Engineer: The target is an archaeal protein containing an IclR-type helix-turn-helix domain, and the binder is a three-helix miniprotein of 63 residues.

Target sequence: MEPSQILENLFDNKILKIIKHFLKNEDKEYYLREVSRHTRVSPASTYRILNKLYAMDLLLMREIKTMKLYKLNINKNVEFIKSIMEIDVLQYFIENILRIPNIEEILLLGQKGKSKSNVLLLGTNIDVASLKLIIAEIKQKYDYTINQMSLSKEQYEQMSSMGLYPGSKKVLYKRV

Starting binder: VTPAERRERVARVFASYTPEQAEAFVQEYARFMGYTPEQYERFKREFAESLAESRRAVRERDA

In silico complex, binder last:
């Protein structure tokens, strides 16, 4: 199977949901019903997809009595898929929100998580409604949560001096 | 920054907040920080006390 055909198969919405589920908890084993419930993919579709991923050597399977447990198979194929699936969602987010006027600075609060990041947007009169639409799109496409708060640069400086927004900060964007 | 300067900054930053706006900020901040219900109630109480103390200190200085 050529690399492009692998990518095309992985962009099936149901397959993507299931492989992402395993990637979020790389060491965990799941029964079919758990995968189906967690991903909201029907049991019949989940059965076909688990068998497909197992045949592609992306999952391990072991039986306990009459039940099958599935787990991510850490190998070169899975590492390749991880590299593709680990799209820099924060970079995509930044690129999409810079159309919104008045964003002066974007800070990452704490560390970037596997499925979640906390960001501060500094600026005056930022259009939060448009921002939330982009965040919702990213959640839908990548199952990635971006938590945001927006405030002026002056408000941030004063609130930070009071002990609010503790922890490490990384500048993701700064208007020149 | 002295404690007095900090109190004055708090009062100025939140001086125009209505009680509803202050509550909305507390809720949004607690959600952003991932506070448990217990941490939220403690923060809400401490924020309200700090704001009231800061507003009193500013009024006394300006009198």
């Amino acid at each position: 199977m050529e690399p492009s055909q692998i990518l095309e198969n992985l962009f099936d919405n149901k397959i993507l949901k299931i492989i992402k589920h395993f990637l979020k908890n790389e060491d965990k084993e799941y029964y079919l019903r758990e995968v189906s419930r967690h991903t909201r993919v029907s049991p019949a579709s989940t059965y076909r997809i688990l068998n497909k991923l197992y045949a592609m050597d992306l999952l391990l399977m072991r039986e306990i009595k009459t039940m099958k447990l599935y787990k991510l198979n850490i190998n070169k194929n899975v590492e390749f898929i991880k590299s593709i699936m680990e799209i820099d969602v924060l970079q995509y987010f930044i690129e999409n929100i810079l159309r919104i006027p008045n964003i002066e600075e974007i800070l990452l609060l704490g560390q970037k998580g596997k499925s979640k990041s906390n960001v501060l947007l500094l600026g005056t009169n930022i259009d939060v409604a448009s921002l939330k639409l982009i965040i919702a799109e990213i959640k839908q496409k990548y199952d990635y949560t971006i938590n945001q708060m927006s405030l002026s640069k002056e408000q941030y400086e004063q609130m930070s001096s009071m002990g609010l927004y503790p922890g490490s900060k990384k500048v993701l964007y700064k208007r020149v | 920054v002295t404690p007095a300067e900090r109190r004055e900054r708090v009062a100025r930053v939140f001086a125009s907040y209505t009680p509803e706006q202050a509550e909305a900020f507390v809720q949004e901040y607690a959600r952003f920080m991932g506070y448990t219900p217990e941490q939220y109630e403690r923060f809400k109480r401490e924020f309200a006390e700090s704001l009231a103390e800061s507003r009193r200190a500013v009024r006394e200085r300006d009198a």

What is the site like?

Analyst: It combines a helical stretch, with target E154, Q155, E157, Q158, M159 and M162, a loop carrying L164 and Y165, and strands that include N147, Q148 and M149. The starting binder sets helix 1 against the helical part, helix 2 along the strands and loop, and helix 3 beside L164. Every structure and binding effect here is computed, and nothing is measured.

Engineer: What happens with R9Y, Y17W and E28R?

Analyst: That design is expected to be a much weaker binder, so the start remains the working design. Binder R9 in helix 1 and Y17 in the following loop only graze the target, while E28 in helix 2 rests against target M149. The variant has no reliable pose, so the cause is unclear.

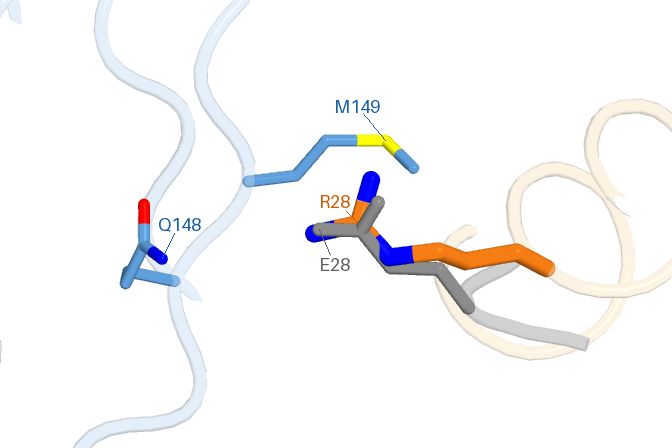
Binder swap E28R near target Q148 and M149, with the old side chain gray, the new one orange and the target's residues blue. Here and below, any dashes link polar atoms that lie close in one sampled model; the description keeps to bonds found in a majority of the models.

Engineer: And Y29E, M33Q and S50V?

Analyst: Computed binding goes up sharply, and this becomes the working design. In helix 2, E29 keeps the tyrosine's packing against target M149, L164 and Y165, and hydrogen-bonds to Y165, where the tyrosine bonded to the backbone. Q33 trades methionine's contact with target P166 for a hydrogen bond to the L164 backbone, which suits an amide. In helix 3, V50 reaches target Q158 and M162, where serine made no lasting contact. The pose also shifts, bringing helix 1 against target E154 and E157, so no single swap can take the credit.

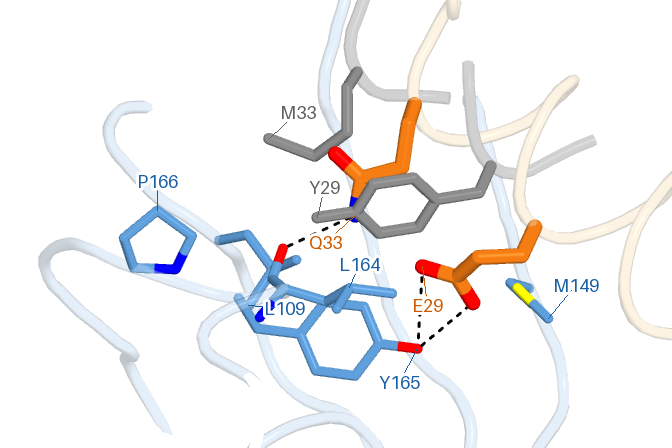
Binder swaps Y29E and M33Q beside target M149, L164, Y165 and P166.

Engineer: How do V13K and E29I fare?

Analyst: They are predicted to impair binding severely, leaving no credible pose. Binder V13 in helix 1 lies against target E154, so lysine might seem a natural partner. But isoleucine cannot make E29's hydrogen bond to target Y165, and either swap could be responsible.

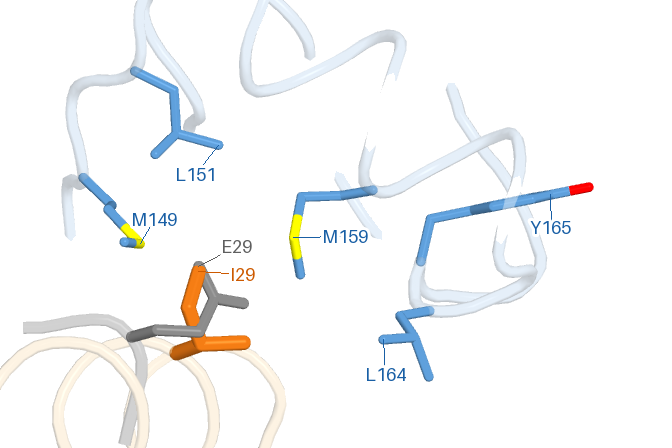
Binder swap E29I near target M149, L164 and Y165.

Engineer: What about R9N, V13H and Y35K?

Analyst: The set is predicted to be very damaging. Binder R9 and V13 both lean on target E154, and Y35, in the loop after helix 2, skims L164. The variant has no dependable placement, though removing a positive charge and adding a bulky ring beside E154 may unsettle helix 1.

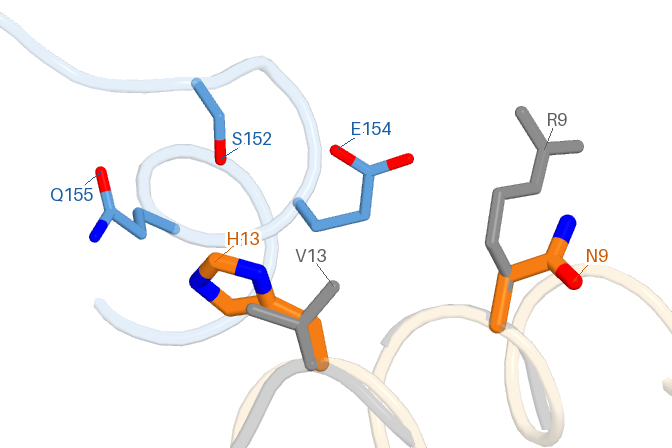
Binder swaps V13H and R9N near target S152, E154 and Q155, with the variant laid onto the earlier pose.

Engineer: Take F25L, E29M and R31T, all in helix 2.

Analyst: These are expected to reduce affinity greatly. Binder F25 covers target M149, L151, Q155 and M159, while leucine keeps only M159. M29 touches target M149 and M159 but leaves L164 and Y165. T31 loses arginine's hydrogen bonds to target N147 and the Q148 backbone, and binder Q33 lets go of L164. Helix 2 seems to be stripped of its polar anchors.

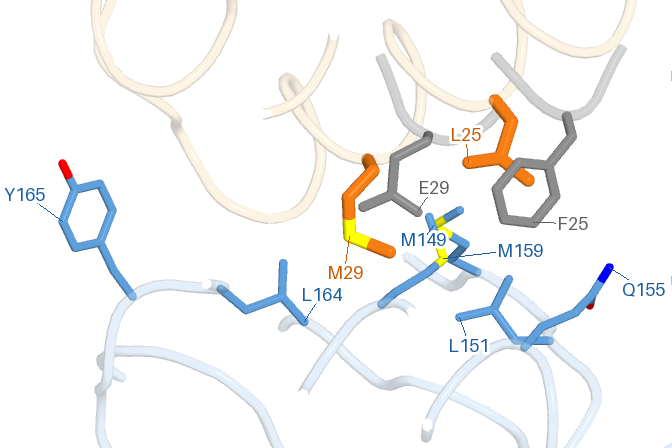
Binder swaps E29M and F25L among target M149, L151, M159 and Y165.

Engineer: What do V10I and E29Y give?

Analyst: Computed binding drops steeply, with no trustworthy pose. Binder V10 in helix 1 sits against target E154 and E157, and isoleucine adds only one carbon. Tyrosine at 29 fits the starting design, so if it is the trouble here, the shifted pose or its altered neighbours may be why.

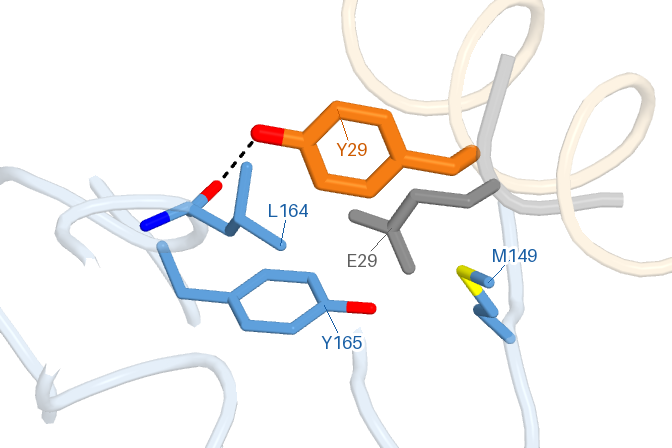
Binder swap E29Y next to target M149, L164 and Y165.

Engineer: And E29A, Q33Y and E46L?

Analyst: A far weaker binder is expected, and its position is unresolved. The first two swaps remove the side chains that hydrogen-bond to target Y165 and the L164 backbone, which plausibly releases the loop. Binder E46 in helix 3 only brushes target M162, and leucine's effect there cannot be separated out.

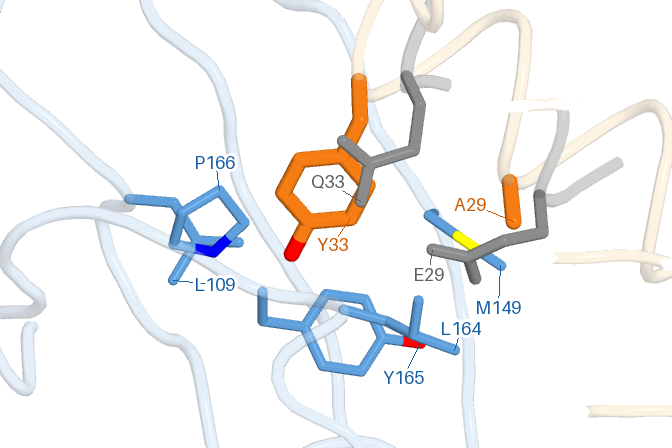
Binder swaps Q33Y and E29A near target M149, L164, Y165 and P166.

Engineer: What of V10I, Q21S and E46L?

Analyst: This combination is predicted to improve binding and becomes the working design. Binder I10 keeps target E154 and E157 and also reaches Q158. L46 settles onto target M162, a fitting nonpolar partner. Position 21 in helix 2 has no stable contact either way. Extra packing probably explains the gain, and V10I and E46L both appear in earlier setbacks, which shows how companions can mask a usable swap.

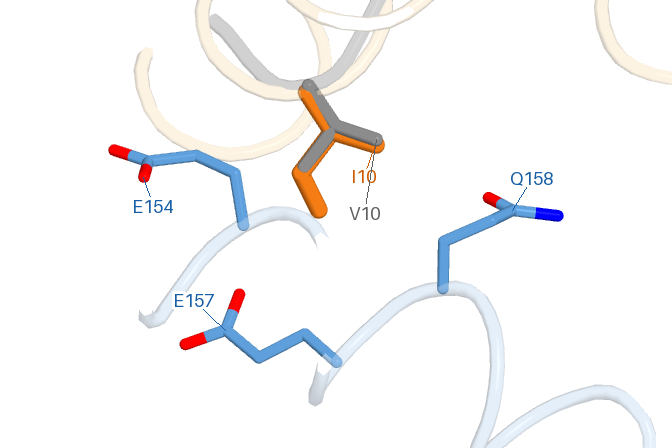
Binder swap V10I against target E154, E157 and Q158.

Engineer: How about R9E and E29D?

Analyst: They are predicted to impair binding heavily. Binder E9 puts a negative charge near target E154, inviting repulsion, and binder R6 moves from E157 to a salt bridge with E154. D29 still hydrogen-bonds to target Y165, but the shorter side chain no longer packs against L164 or Y165. That hydrogen bond alone does not preserve the design's standing.

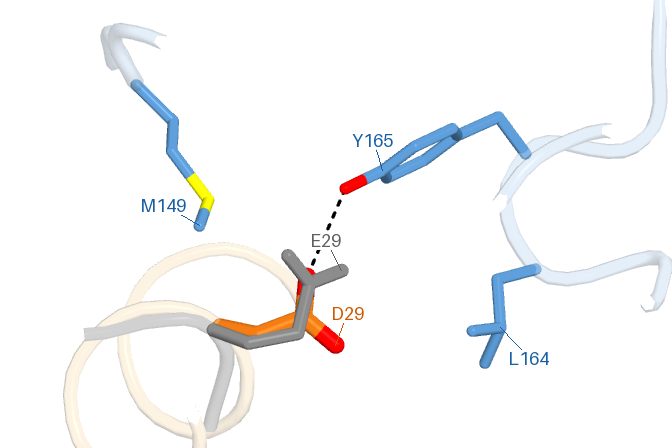
Binder swap E29D beside target M149, L164 and Y165.

Engineer: What comes of F14R, F25S and V50Y?

Analyst: Affinity is expected to fall a long way, and no convincing pose emerges. Binder F14 in helix 1 and F25 both cover target M159, so a charged residue and a tiny one probably dismantle that nonpolar patch. Tyrosine may also be too large for V50's place by target Q158 and M162.

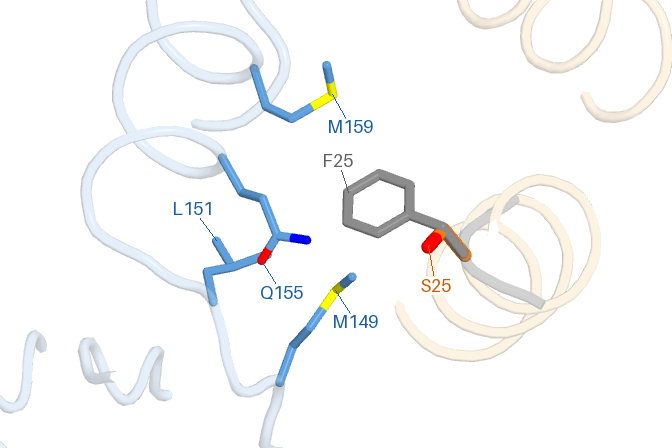
Binder swap F25S near target M149, L151, Q155 and M159, with the variant laid onto the earlier pose.

Engineer: And I10V with A52E?

Analyst: The pair is predicted to be strongly damaging. Binder V10 holds target E154 and E157 but gives up Q158. Position 52 in helix 3 makes no steady contact as either residue. This fits a preference for isoleucine at 10, but so small a contact change hardly explains the size of the drop, and A52E may contribute.

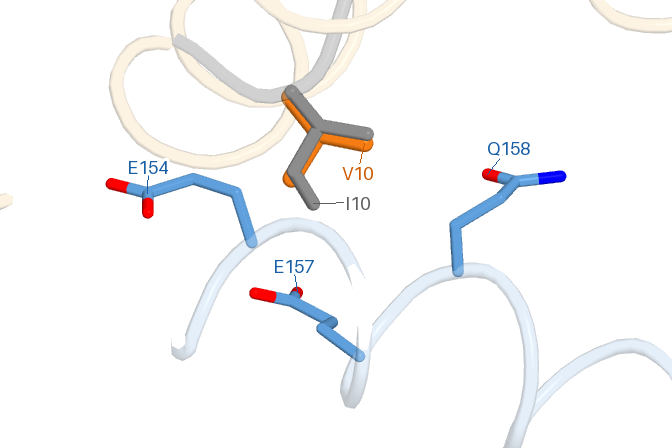
Binder swap I10V by target E154, E157 and Q158.

Engineer: What do F25H and R61I do?

Analyst: They are expected to enhance affinity, and both enter the working design. Binder H25 keeps target Q155 and M159 but leaves M149 and L151, and binder F32 loses Y165. Position 61, at the end of helix 3, stays clear of the target. A more polar ring might suit Q155, but the contacts do not account for the gain.

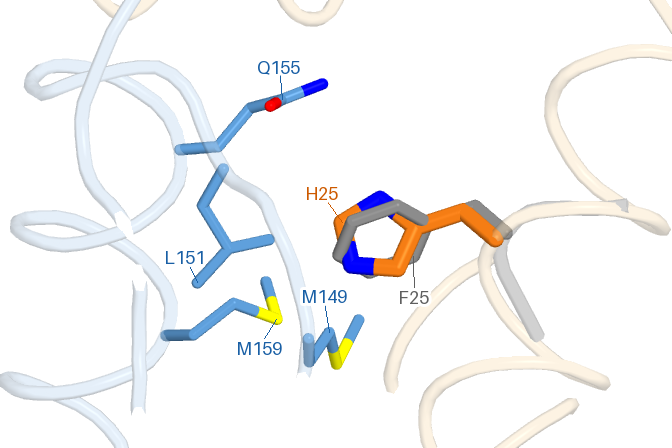
Binder swap F25H among target M149, L151, Q155 and M159.

Engineer: Where do I10A, E29W and L46M lead?

Analyst: Computed binding goes down substantially. Binder A10 loses target E157, and the salt bridge from binder R6 to E157 disappears. W29 spreads over target L109, L120, M149 and Y165, but without the hydrogen bond or the L164 contact. M46 moves from target M162 to L164. The new nonpolar packing apparently cannot repay these losses.

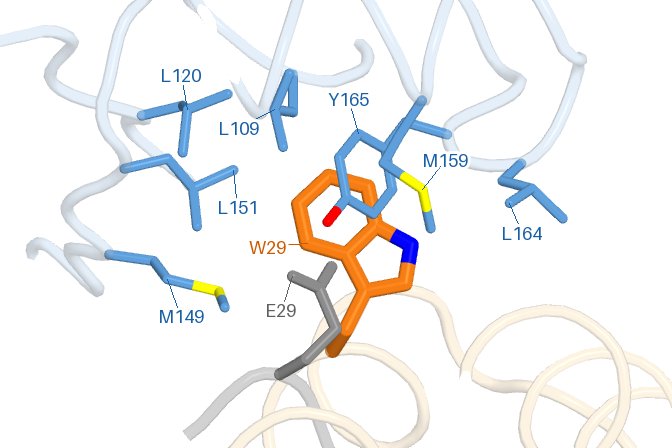
Binder swap E29W near target L109, L120, M149 and Y165.

Engineer: What about V13S, R31G and F47Y?

Analyst: This is expected to be a considerably weaker binder. S13 still touches target E154, and Y47 in helix 3 still touches M159. The clearest loss is at 31, where glycine cannot bond to target N147 and Q148 as arginine does, and may loosen the helix too. Binder R6 also loses its salt bridge, and I10 slips off target Q158.

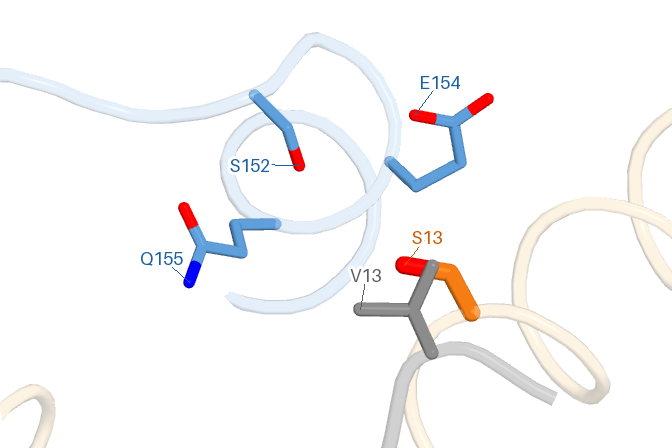
Binder swap V13S near target S152, E154 and Q155.

Engineer: And I10R, H25F and V50S?

Analyst: They are predicted to impair binding markedly. Binder R10 adds a salt bridge to target E157, F25 regains M149 and L151, and S50 hydrogen-bonds to Q158 while still touching M162. Binder E29 loses target M149, but the contacts offer little other explanation. Perhaps the new polar bonds do not repay the cost of shedding water.

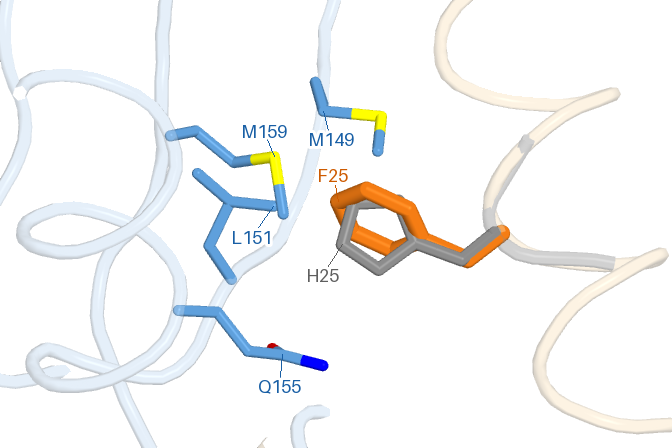
Binder swap H25F beside target M149, L151, Q155 and M159.

Engineer: How do F14Y and E29R turn out?

Analyst: A large reduction in affinity is expected, and the pose is uncertain. Tyrosine adds a hydroxyl where binder F14 nestles against target Q155, Q158 and M159. Arginine reverses the charge and lengthens the side chain facing target Y165. Either could disturb the fit.

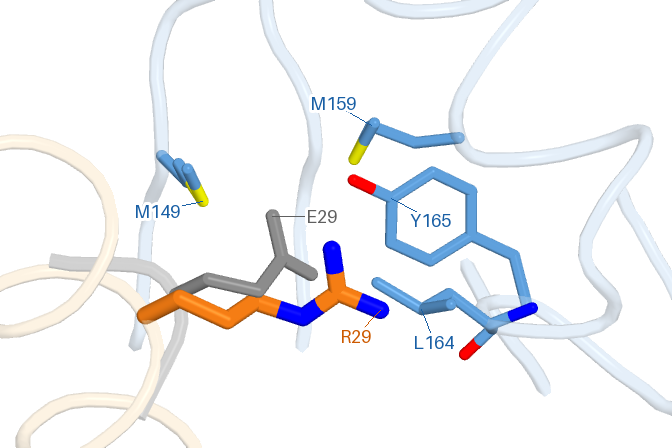
Binder swap E29R near target M149, M159, L164 and Y165, with the variant laid onto the earlier pose.

Engineer: What is the outcome for I10L, Y35R and L46F?

Analyst: Computed binding falls sharply, again without a reliable pose. Leucine branches differently from binder I10, which lies on target E154, E157 and Q158, and phenylalanine is bulkier than L46 on target M162. Poor shape matching is plausible, but Y35R, near target L164, could also matter.

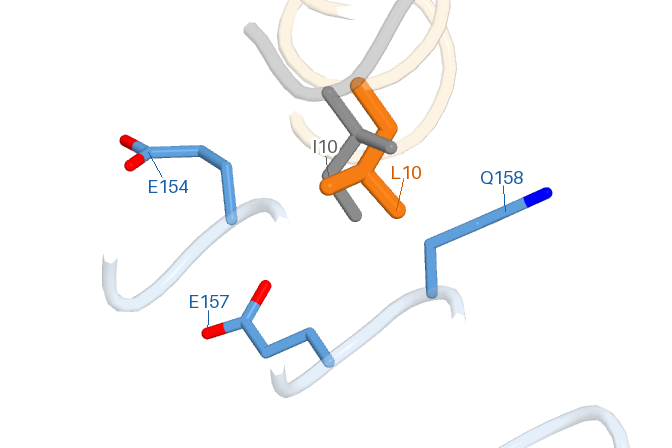
Binder swap I10L by target E154, E157 and Q158.

Engineer: Which design is best overall?

Analyst: The one carrying V10I, Q21S, F25H, Y29E, M33Q, E46L, S50V and R61I. It is expected to be a much stronger binder than the start, and its interface is confidently predicted.

Final binder: VTPAERRERIARVFASYTPESAEAHVQEEARFQGYTPEQYERFKRLFAEVLAESRRAVREIDA

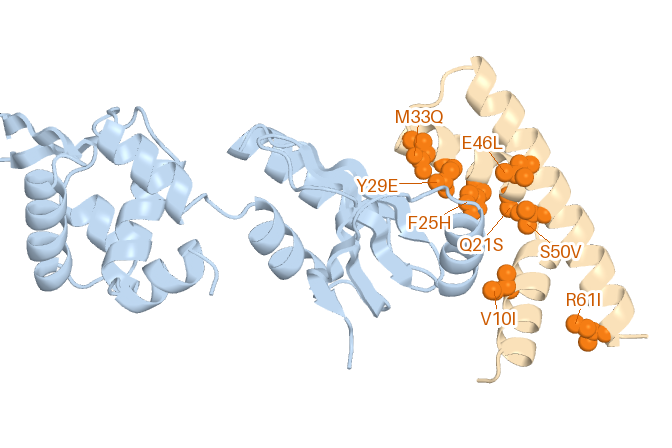
The whole final complex, with the target pale blue, the binder pale orange and side chains that differ from the start as orange spheres.

Engineer: So what does this target want from a binder?

Analyst: The predictions favor nonpolar packing framed by hydrogen bonds. Binder F14, H25, F43 and F47 surround target M159, while medium-sized L46 and V50 cover M162. On helix 1, I10 and V13 lie along the target helix, and R6 pairs with E157. Binder F32 spans the target strands, from L109 and L120 to M149, though no swap tests it.

For polar anchors, they favor binder R31 bonding to target N147 and Q148, Q33 to the L164 backbone, Y17 to Q155, and E29 both packing against the loop and bonding to Y165. Every design replacing that glutamate fares far worse, although always alongside other swaps.

With the same caution, the predictions argue against negative charge near target E154, shortening R31, charged or tiny residues over M159, and large rings at binder 46 or 50. They favor keeping packing and hydrogen bonds together over simply adding contacts.